# Nanobody substitutions against a freshwater metagenome protein

The target is an unannotated protein from a freshwater metagenome, and its sequence may represent a single domain.

Target sequence: MAPVQVRGIPVAEAFEPYLLDLVKKFKKAGIRADIDTSDDRMQKKIRNAQLEKIPYMMIVGEDDQKAGTVSFRYRNGDQKNGINVDQAIEEILLAIKNRTQI

Starting nanobody (VHH): QVQLVESGGGLAKPGGSLRLSCVATGTIHSIAFMGWYRQAPGKDRELVAEIYIDGKIYYADSVKGRFTISRDDAKNAVYLQMSDLKSEDTAVYYCNIFAWARRGHIVPLEEYWGQGTRVTVSS

Folding the sequences together gives this model.
């Protein structure tokens, strides 16, 4: 299991405050989460998250900010967009539980 | 479906100028970042320049001061103004875009590549 489960990757500085709020919510729920605010190119941030085997890359757009939702890119390349934050938390916690039961 | 159309390549003399254009078409909601890569014969593809939705720009050291990247979000376009061209700038130049584009019920952020436009700098 990766030490970080959810990594926020901002596409621009304007998205950092929203991602930080999301990270706080995920941490309160017991999910290991952080944000990459480095000055690197976004493709390097995605590459580093892949090399660290982060299961959930949290990459949000303008629609997420407006709707209060979250979007993910998974390790396998699949994406889900505009997910209700509480629903996303429940799904991640369930996925963690299922892995520890096996 | 998103398609990228590159133009502006061709033949130039050393010290000359060219302007590359890339226009994205399709169900694009917005473009997170866009840029140019190039690949010379026998070399790996390398970053030339990249511009983000907030205006942040990255240049390769080899082109800094000679090339200028810009974007026009109303047209979903990215441009590369190439000045003081050198023989080592000879390559196929590829447009690259990371964009949110509608695909059914979702708007995923995905990478798109152009087919390439050839730039040749020779005397």
């Amino acid at each position: 299991m990766a030490p970080v489960q959810v990594r926020g990757i901002p596409v621009a500085e304007a998205f950092e405050p929203y991602l930080l709020d999301l990270v706080k919510k995920f941490k309160k729920a017991g999910i290991r989460a952080d944000i990459d605010t480095s000055d690197d190119r976004m493709q390097k941030k995605i590459r580093n998250a892949q090399l660290e085997k982060i299961p959930y890359m949290m990459i949000v757009g303008e629609d997420d900010q407006k709707a209060g939702t979250v979007s993910f890119r998974y390790r396998n390349g699949d994406q889900k967009n505009g997910i209700n934050v509480d629903q996303a938390i429940e799904e991640i916690l369930l996925a963690i539980k299922n892995r520890t039961q096996i | 479906q998103v398609q990228l159309v590159e133009s502006g390549g061709g033949l130039a003399k050393p010290g000359g100028s060219l302007r590359l254009s890339c226009v994205a078409t399709g169900t694009i909601h917005s473009i997170a970042f866009m840029g140019w890569y190039r690949q010379a014969p026998g070399k790996d593809r390398e970053l030339v320049a990249e511009i983000y939705i907030d205006g942040k720009i990255y240049y390769a050291d080899s082109v800094k001061g000679r090339f200028t990247i810009s974007r026009d979000d109303a047209k979903n376009a990215v441009y590369l103004q190439m000045s003081d061209l050198k023989s080592e700038d000879t390559a196929v130049y590829y447009c690259n875009i990371f964009a949110w584009a509608r695909r059914g019920h979702i708007v995923p952020l995905e990478e798109y590549w152009g087919q390439g436009t050839r730039v040749t700098v020779s005397s």

The site on the target spans helices (E13, F15, M42, Q43, D63), strands (S71, R73, Q79, N81) and loops (V11, A12, D39 to R41, I59 to G61). Numbering is sequential along each chain rather than by an antibody scheme.

Every structure and outcome here is computed, with no experimental measurement behind it. Each candidate makes its substitutions in the running best, initially the starting nanobody, and is compared with it.

## L109N

The backbone of binder L109, in CDR3, hydrogen-bonds to target R73 and Q79. Would you expect L109N to destabilise the complex?

Yes, the model predicts a less stable complex, so the start remains the running best. Asparagine adds side-chain hydrogen bonds to the same target residues, but binder V107 and P108 lose their contacts. The new bonds may not repay the loss of leucine's nonpolar bulk.

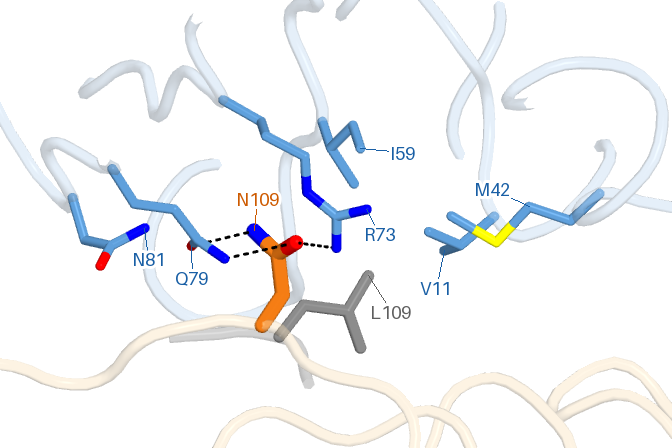
L109N near target R73 and Q79, with the old side chain gray, the new one orange and target residues blue. Only one of the repeated predictions is pictured each time, with dashes for its possible hydrogen bonds; the text goes by what most predictions agree on, which may be fewer bonds.

## E50F

Binder E50, in CDR2, forms a salt bridge with target R41. Is E50F good or bad for binding?

Very bad, by prediction, and it is dropped. No reliable binding arrangement emerges. Phenylalanine probably deprives the arginine of its countercharge and may crowd it too.

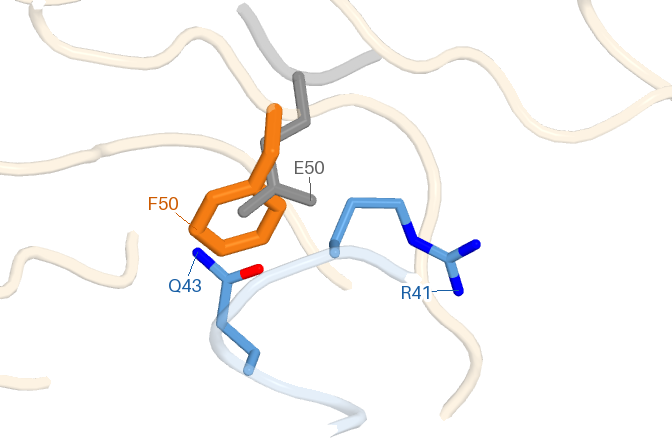
E50F near target R41 and Q43.

## H29S and L109N

Binder H29, in CDR1, hydrogen-bonds to and rests against target D63, while L109 bonds through its backbone to target R73 and Q79. Do H29S and L109N together sacrifice binding strength?

Yes, a great deal of predicted strength is lost, and the pair is discarded. The model cannot place this binder with confidence. L109N alone costs less, suggesting that serine adds damage, perhaps by falling short of D63.

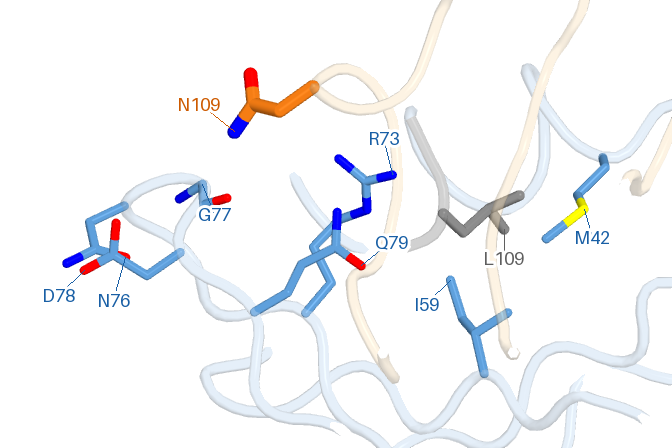
L109N near target I59, R73 and Q79, with the variant laid onto the earlier design's pose.

## P108G

Binder P108, in CDR3, lies against target Q79. Would the P108G variant bind better or worse than the running best?

Better, in the model, and it becomes the running best. Glycine only grazes target Q79 and N81, and binder V107 loses its backbone bond to N81, while binder Y58 gains packing against target D40. Removing proline's rigid ring may let the loop settle more comfortably.

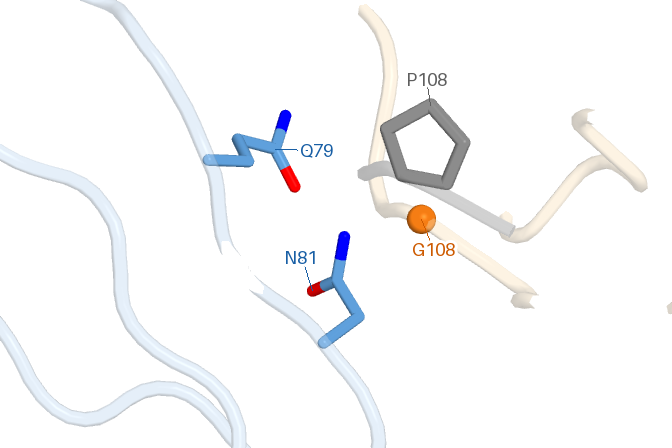
P108G near target Q79 and N81.

## W100L

Binder W100, in CDR3, sits against target V11 and G61. Is W100L an upgrade or a downgrade?

A predicted downgrade, so tryptophan stays. The binder docks differently, with leucine against target L20. The smaller side chain probably cannot anchor the original arrangement.

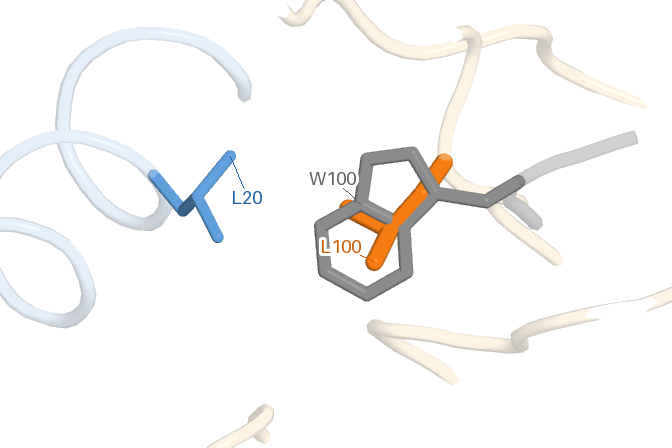
W100L near target L20, with the old binder laid onto the new pose.

## W100F

W100F puts a smaller aromatic ring in place of the tryptophan touching target V11 and G61. Does it raise, lower or preserve binding?

It sharply lowers predicted binding and is rejected. Phenylalanine still reaches both residues and adds target V60, so the contacts do not explain the loss. Tryptophan's particular size and shape may matter.

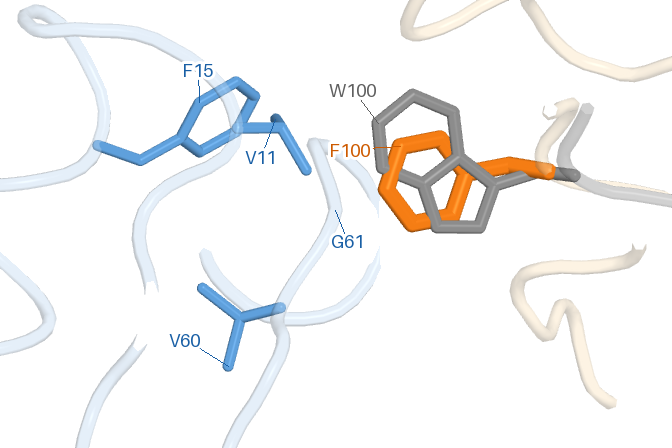
W100F near target V11, F15, V60 and G61.

## F98N

Binder F98, in CDR3, leans on target Q43. Would you expect F98N to destabilise the complex?

No, the complex is predicted to be more stable, and F98N joins P108G in the running best. Asparagine makes no lasting target contact. Binder V107 now meets target D63, while binder Y58 loses its bond to the target D40 backbone. A bulky nonpolar ring may be a poor neighbour for polar Q43.

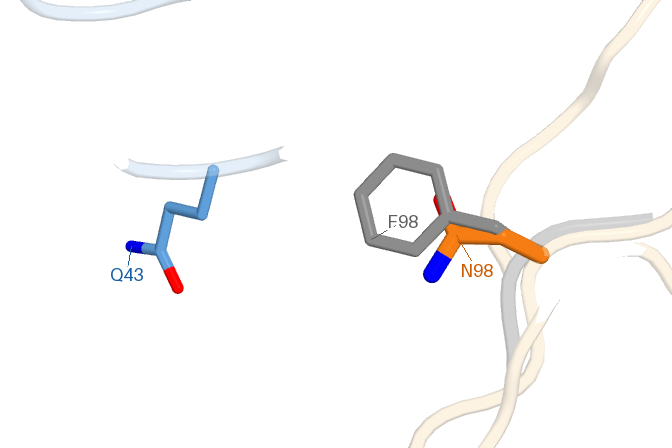
F98N near target Q43.

## I53N and D54N

In CDR2, binder I53 brushes target V11 and A12, and D54 rests on A12. Are I53N and D54N together good or bad for binding?

The prediction is very bad, and neither is kept. N53 has no consistent contact, N54 only skims A12, and binder W100 trades target F15 for V60. The loop may be reshaped, but the substitutions' effects cannot be separated.

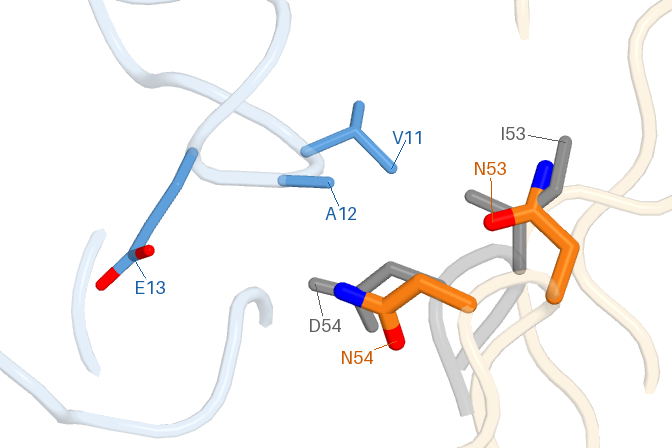
I53N and D54N near target V11, A12 and E13.

## D54G

D54G removes the binder side chain resting on target A12. Does it sacrifice binding strength?

No, predicted strength is about the same, and the running best stands. Glycine loses the contact, while binder Y58 regains its bond to target D40. The aspartate appears dispensable, hinting that I53N contributes to the previous loss.

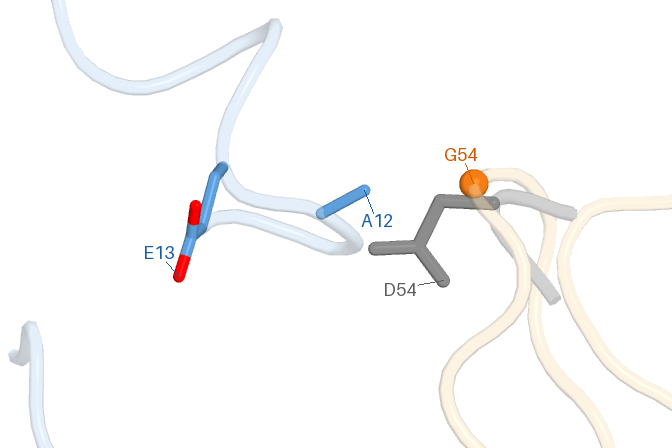
D54G near target A12 and E13.

## R102H

Binder R102, in CDR3, makes only glancing contact with target D63. Would R102H bind better or worse than the running best?

Neither: the predictions are about level, so arginine stays. Histidine has no persistent target contact, and there is probably little to lose at this position in this design.

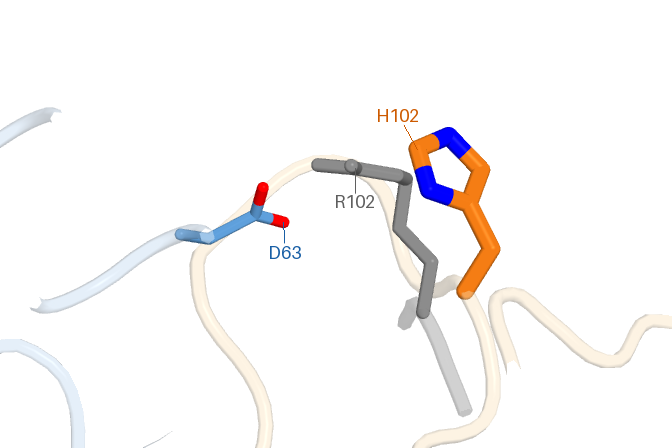
R102H near target D63.

## F33Y and A101N

Binder F33, in CDR1, packs against target M42, while A101, in CDR3, has no stable target contact. Are F33Y and A101N together an upgrade or a downgrade?

A predicted upgrade, and both enter the running best. Tyrosine keeps the M42 contact and asparagine makes no regular one. Binder H29 gains packing on target D63, and binder Y58 bonds to the target D40 backbone. The benefit may be indirect, and neither substitution can claim it alone.

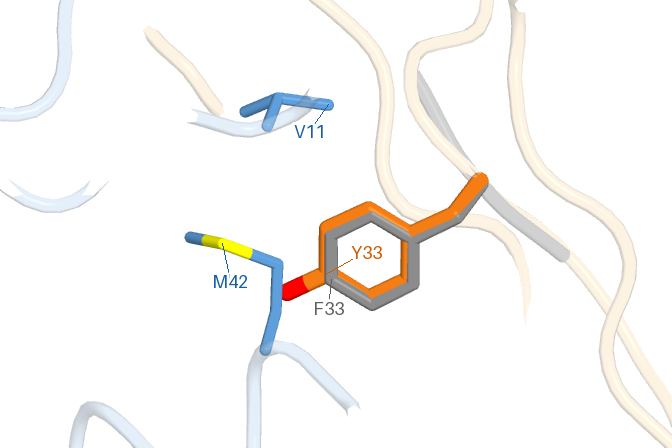
F33Y near target V11 and M42.

## Y33F and L109D

Binder Y33 touches target M42, and the L109 backbone bonds to target Q79. Do Y33F and L109D raise, lower or preserve binding?

They greatly lower computed binding and are set aside. F33 keeps M42 and D109 hydrogen-bonds to Q79, but the binder shifts, separating its R102 and V107 from target D63. Given the L109N result, replacing leucine with a charge is the likelier cause.

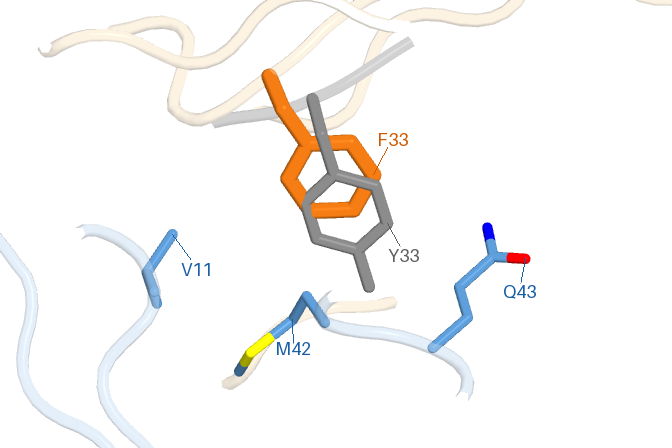
Y33F near target V11, M42 and Q43.

## Y58L

Binder Y58, in CDR2, bonds to the target D40 backbone and packs against D40 and R41. Would you expect Y58L to destabilise the complex?

Yes, predicted stability falls, so tyrosine stays. Leucine keeps only R41, although binder K56 gains a bond to the target D39 backbone. This polar loop probably favors a side chain offering both a flat ring and a hydroxyl.

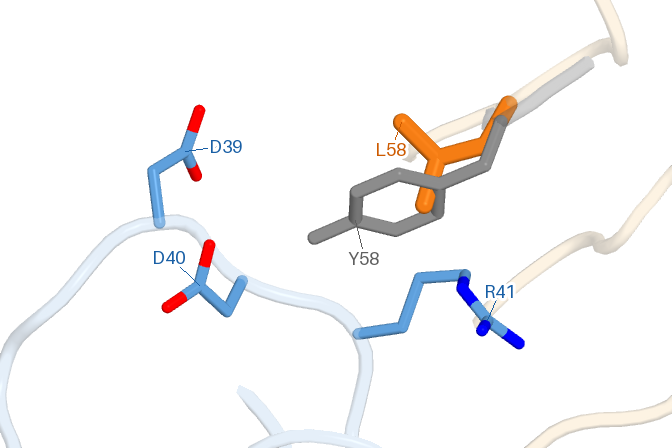
Y58L near target D39, D40 and R41.

## A32L

Binder A32, in CDR1, just reaches target V11. Is A32L good or bad for binding?

Bad, according to the model, and it is not kept. Leucine packs against V11, but binder W100 loses that residue and meets target I59 and S71, while binder H29 leaves target D63. The added bulk seems to displace useful neighbours.

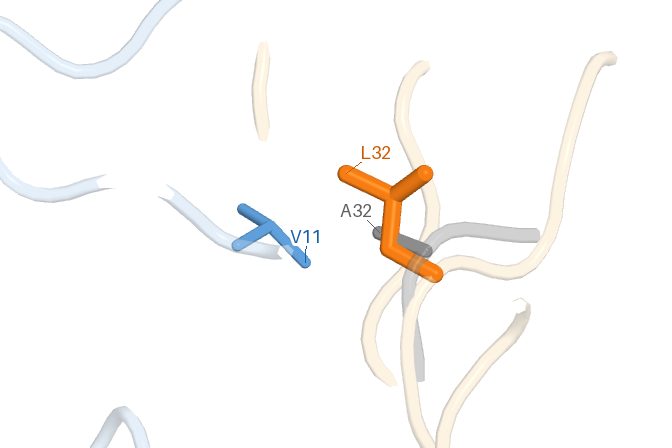
A32L near target V11.

## L109A

L109A shortens the binder residue whose backbone bonds to target Q79. Does it sacrifice binding strength?

Yes, predicted strength drops, and leucine is retained. The backbone bond survives, so the contacts offer no clear explanation. Leucine's bulk may support the loop or fill space near target I59.

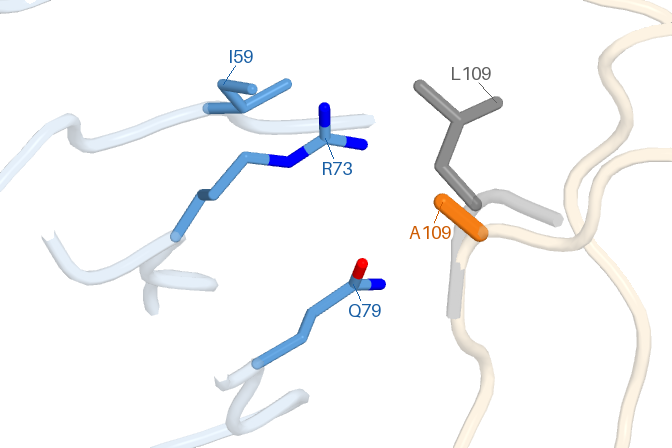
L109A near target I59, R73 and Q79.

## D54E and L109R

Binder D54 touches target A12, and L109 makes its backbone bond to target Q79. Would a variant with D54E and L109R bind better or worse than the running best?

Far worse, by prediction, and it goes no further. Both contacts persist, and R109 reaches target I59, but its positive charge lies close to target R73. Repulsion is a plausible cause, though D54E may contribute.

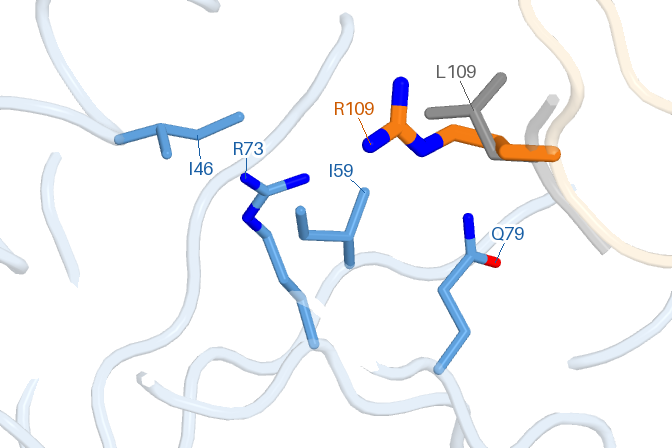
L109R near target I46, I59, R73 and Q79.

## Y33F and V107T

Binder Y33 rests on target M42, and V107, in CDR3, on target D63. Are Y33F and V107T together an upgrade or a downgrade?

Neither: the model calls it a sideways move, leaving the running best unchanged. F33 keeps M42. Threonine keeps the packing and adds a hydrogen bond to D63, but binder H29 lets go of that residue, so one partner may simply replace another.

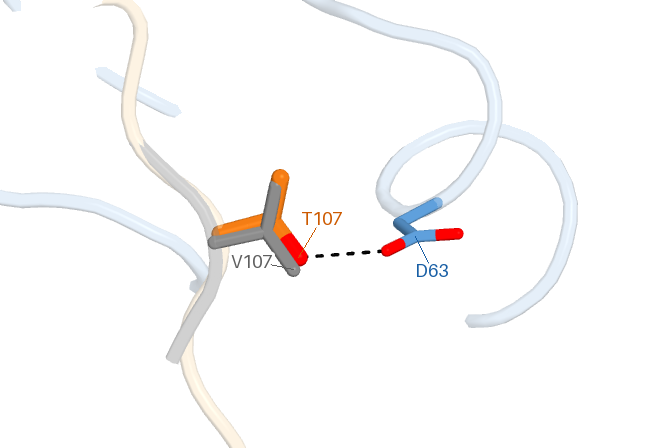
V107T near target D63.

## Y58G

Y58G removes the binder ring that engages target D40 and R41. Does it raise, lower or preserve binding?

It lowers predicted binding substantially and is discarded. Glycine holds no target contact, and the losses spread: binder L47 and E50 leave target R41, and binder Y33 leaves target M42. Alongside the milder cost of leucine, this suggests that bulk here steadies the surrounding interface.

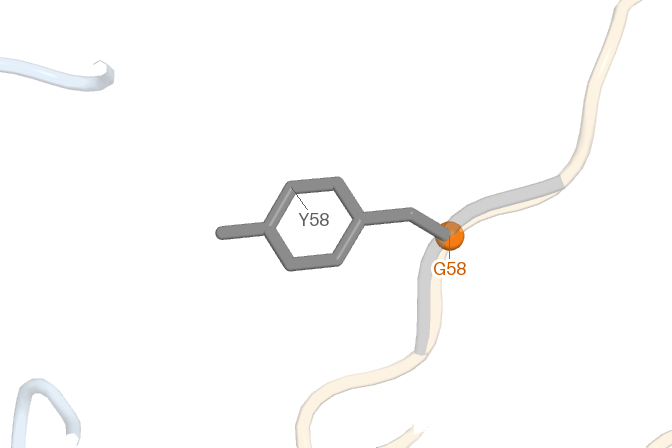
Y58G, with the old binder laid onto the new pose and no target residue close enough to draw.

## Y52D

Binder Y52, in CDR2, packs against target M42 and hydrogen-bonds to its backbone. Would you expect Y52D to destabilise the complex?

Yes, the predicted destabilisation is severe, and tyrosine stays. No dependable docking is found. A short, charged aspartate probably can neither cover the methionine nor reproduce the backbone bond.

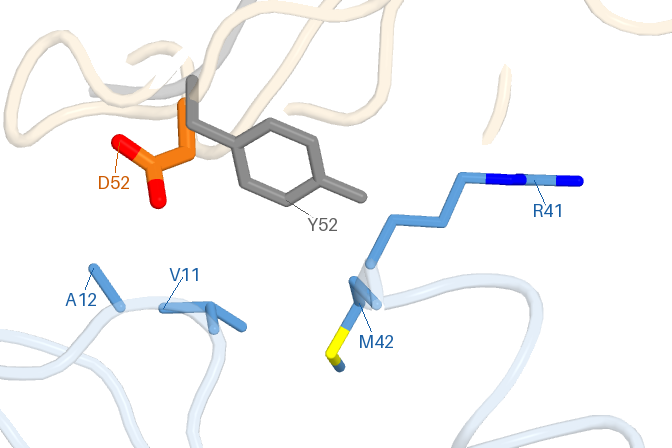
Y52D near target V11, A12, R41 and M42.

## The overall best design

The best design carries F33Y, F98N, A101N and P108G. It is predicted to bind far better than the start, with a confidently modelled interface.

Final sequence: QVQLVESGGGLAKPGGSLRLSCVATGTIHSIAYMGWYRQAPGKDRELVAEIYIDGKIYYADSVKGRFTISRDDAKNAVYLQMSDLKSEDTAVYYCNINAWNRRGHIVGLEEYWGQGTRVTVSS

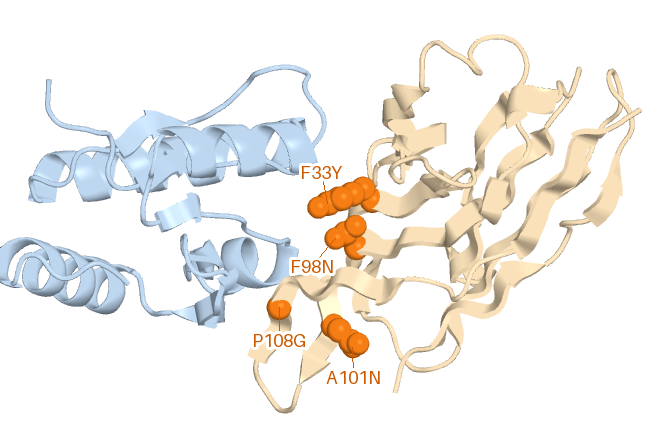
The whole final complex, with the target pale blue, the binder pale orange and side chains that differ from the start as orange spheres.

## What this target wants from a binder

The predictions favor a firm hold on target D39 to M42. Binder E50 supplies a negative charge for R41, while tyrosines at binder positions 52 and 58 combine ring packing with hydrogen bonds to the target backbone. Binder Y37, L47 and K56 also contact this stretch, though they go untested, and either aromatic tried at binder position 33 reaches M42.

Elsewhere, the predictions favor tryptophan at binder position 100, against target V11, F15 and G61, and leucine at 109, with its backbone bonded to target Q79. Target D63 is shared among binder H29, R102 and V107, and appears to tolerate some exchange of partners.

In the binder, the models prefer a small residue at 32, asparagine over phenylalanine at 98 and glycine over proline at 108. They argue against shrinking the aromatics at 52, 58 and 100, removing the charge at 50, or making 109 small, polar or charged. An added contact is no guarantee of better predicted binding, especially when it displaces a neighbour.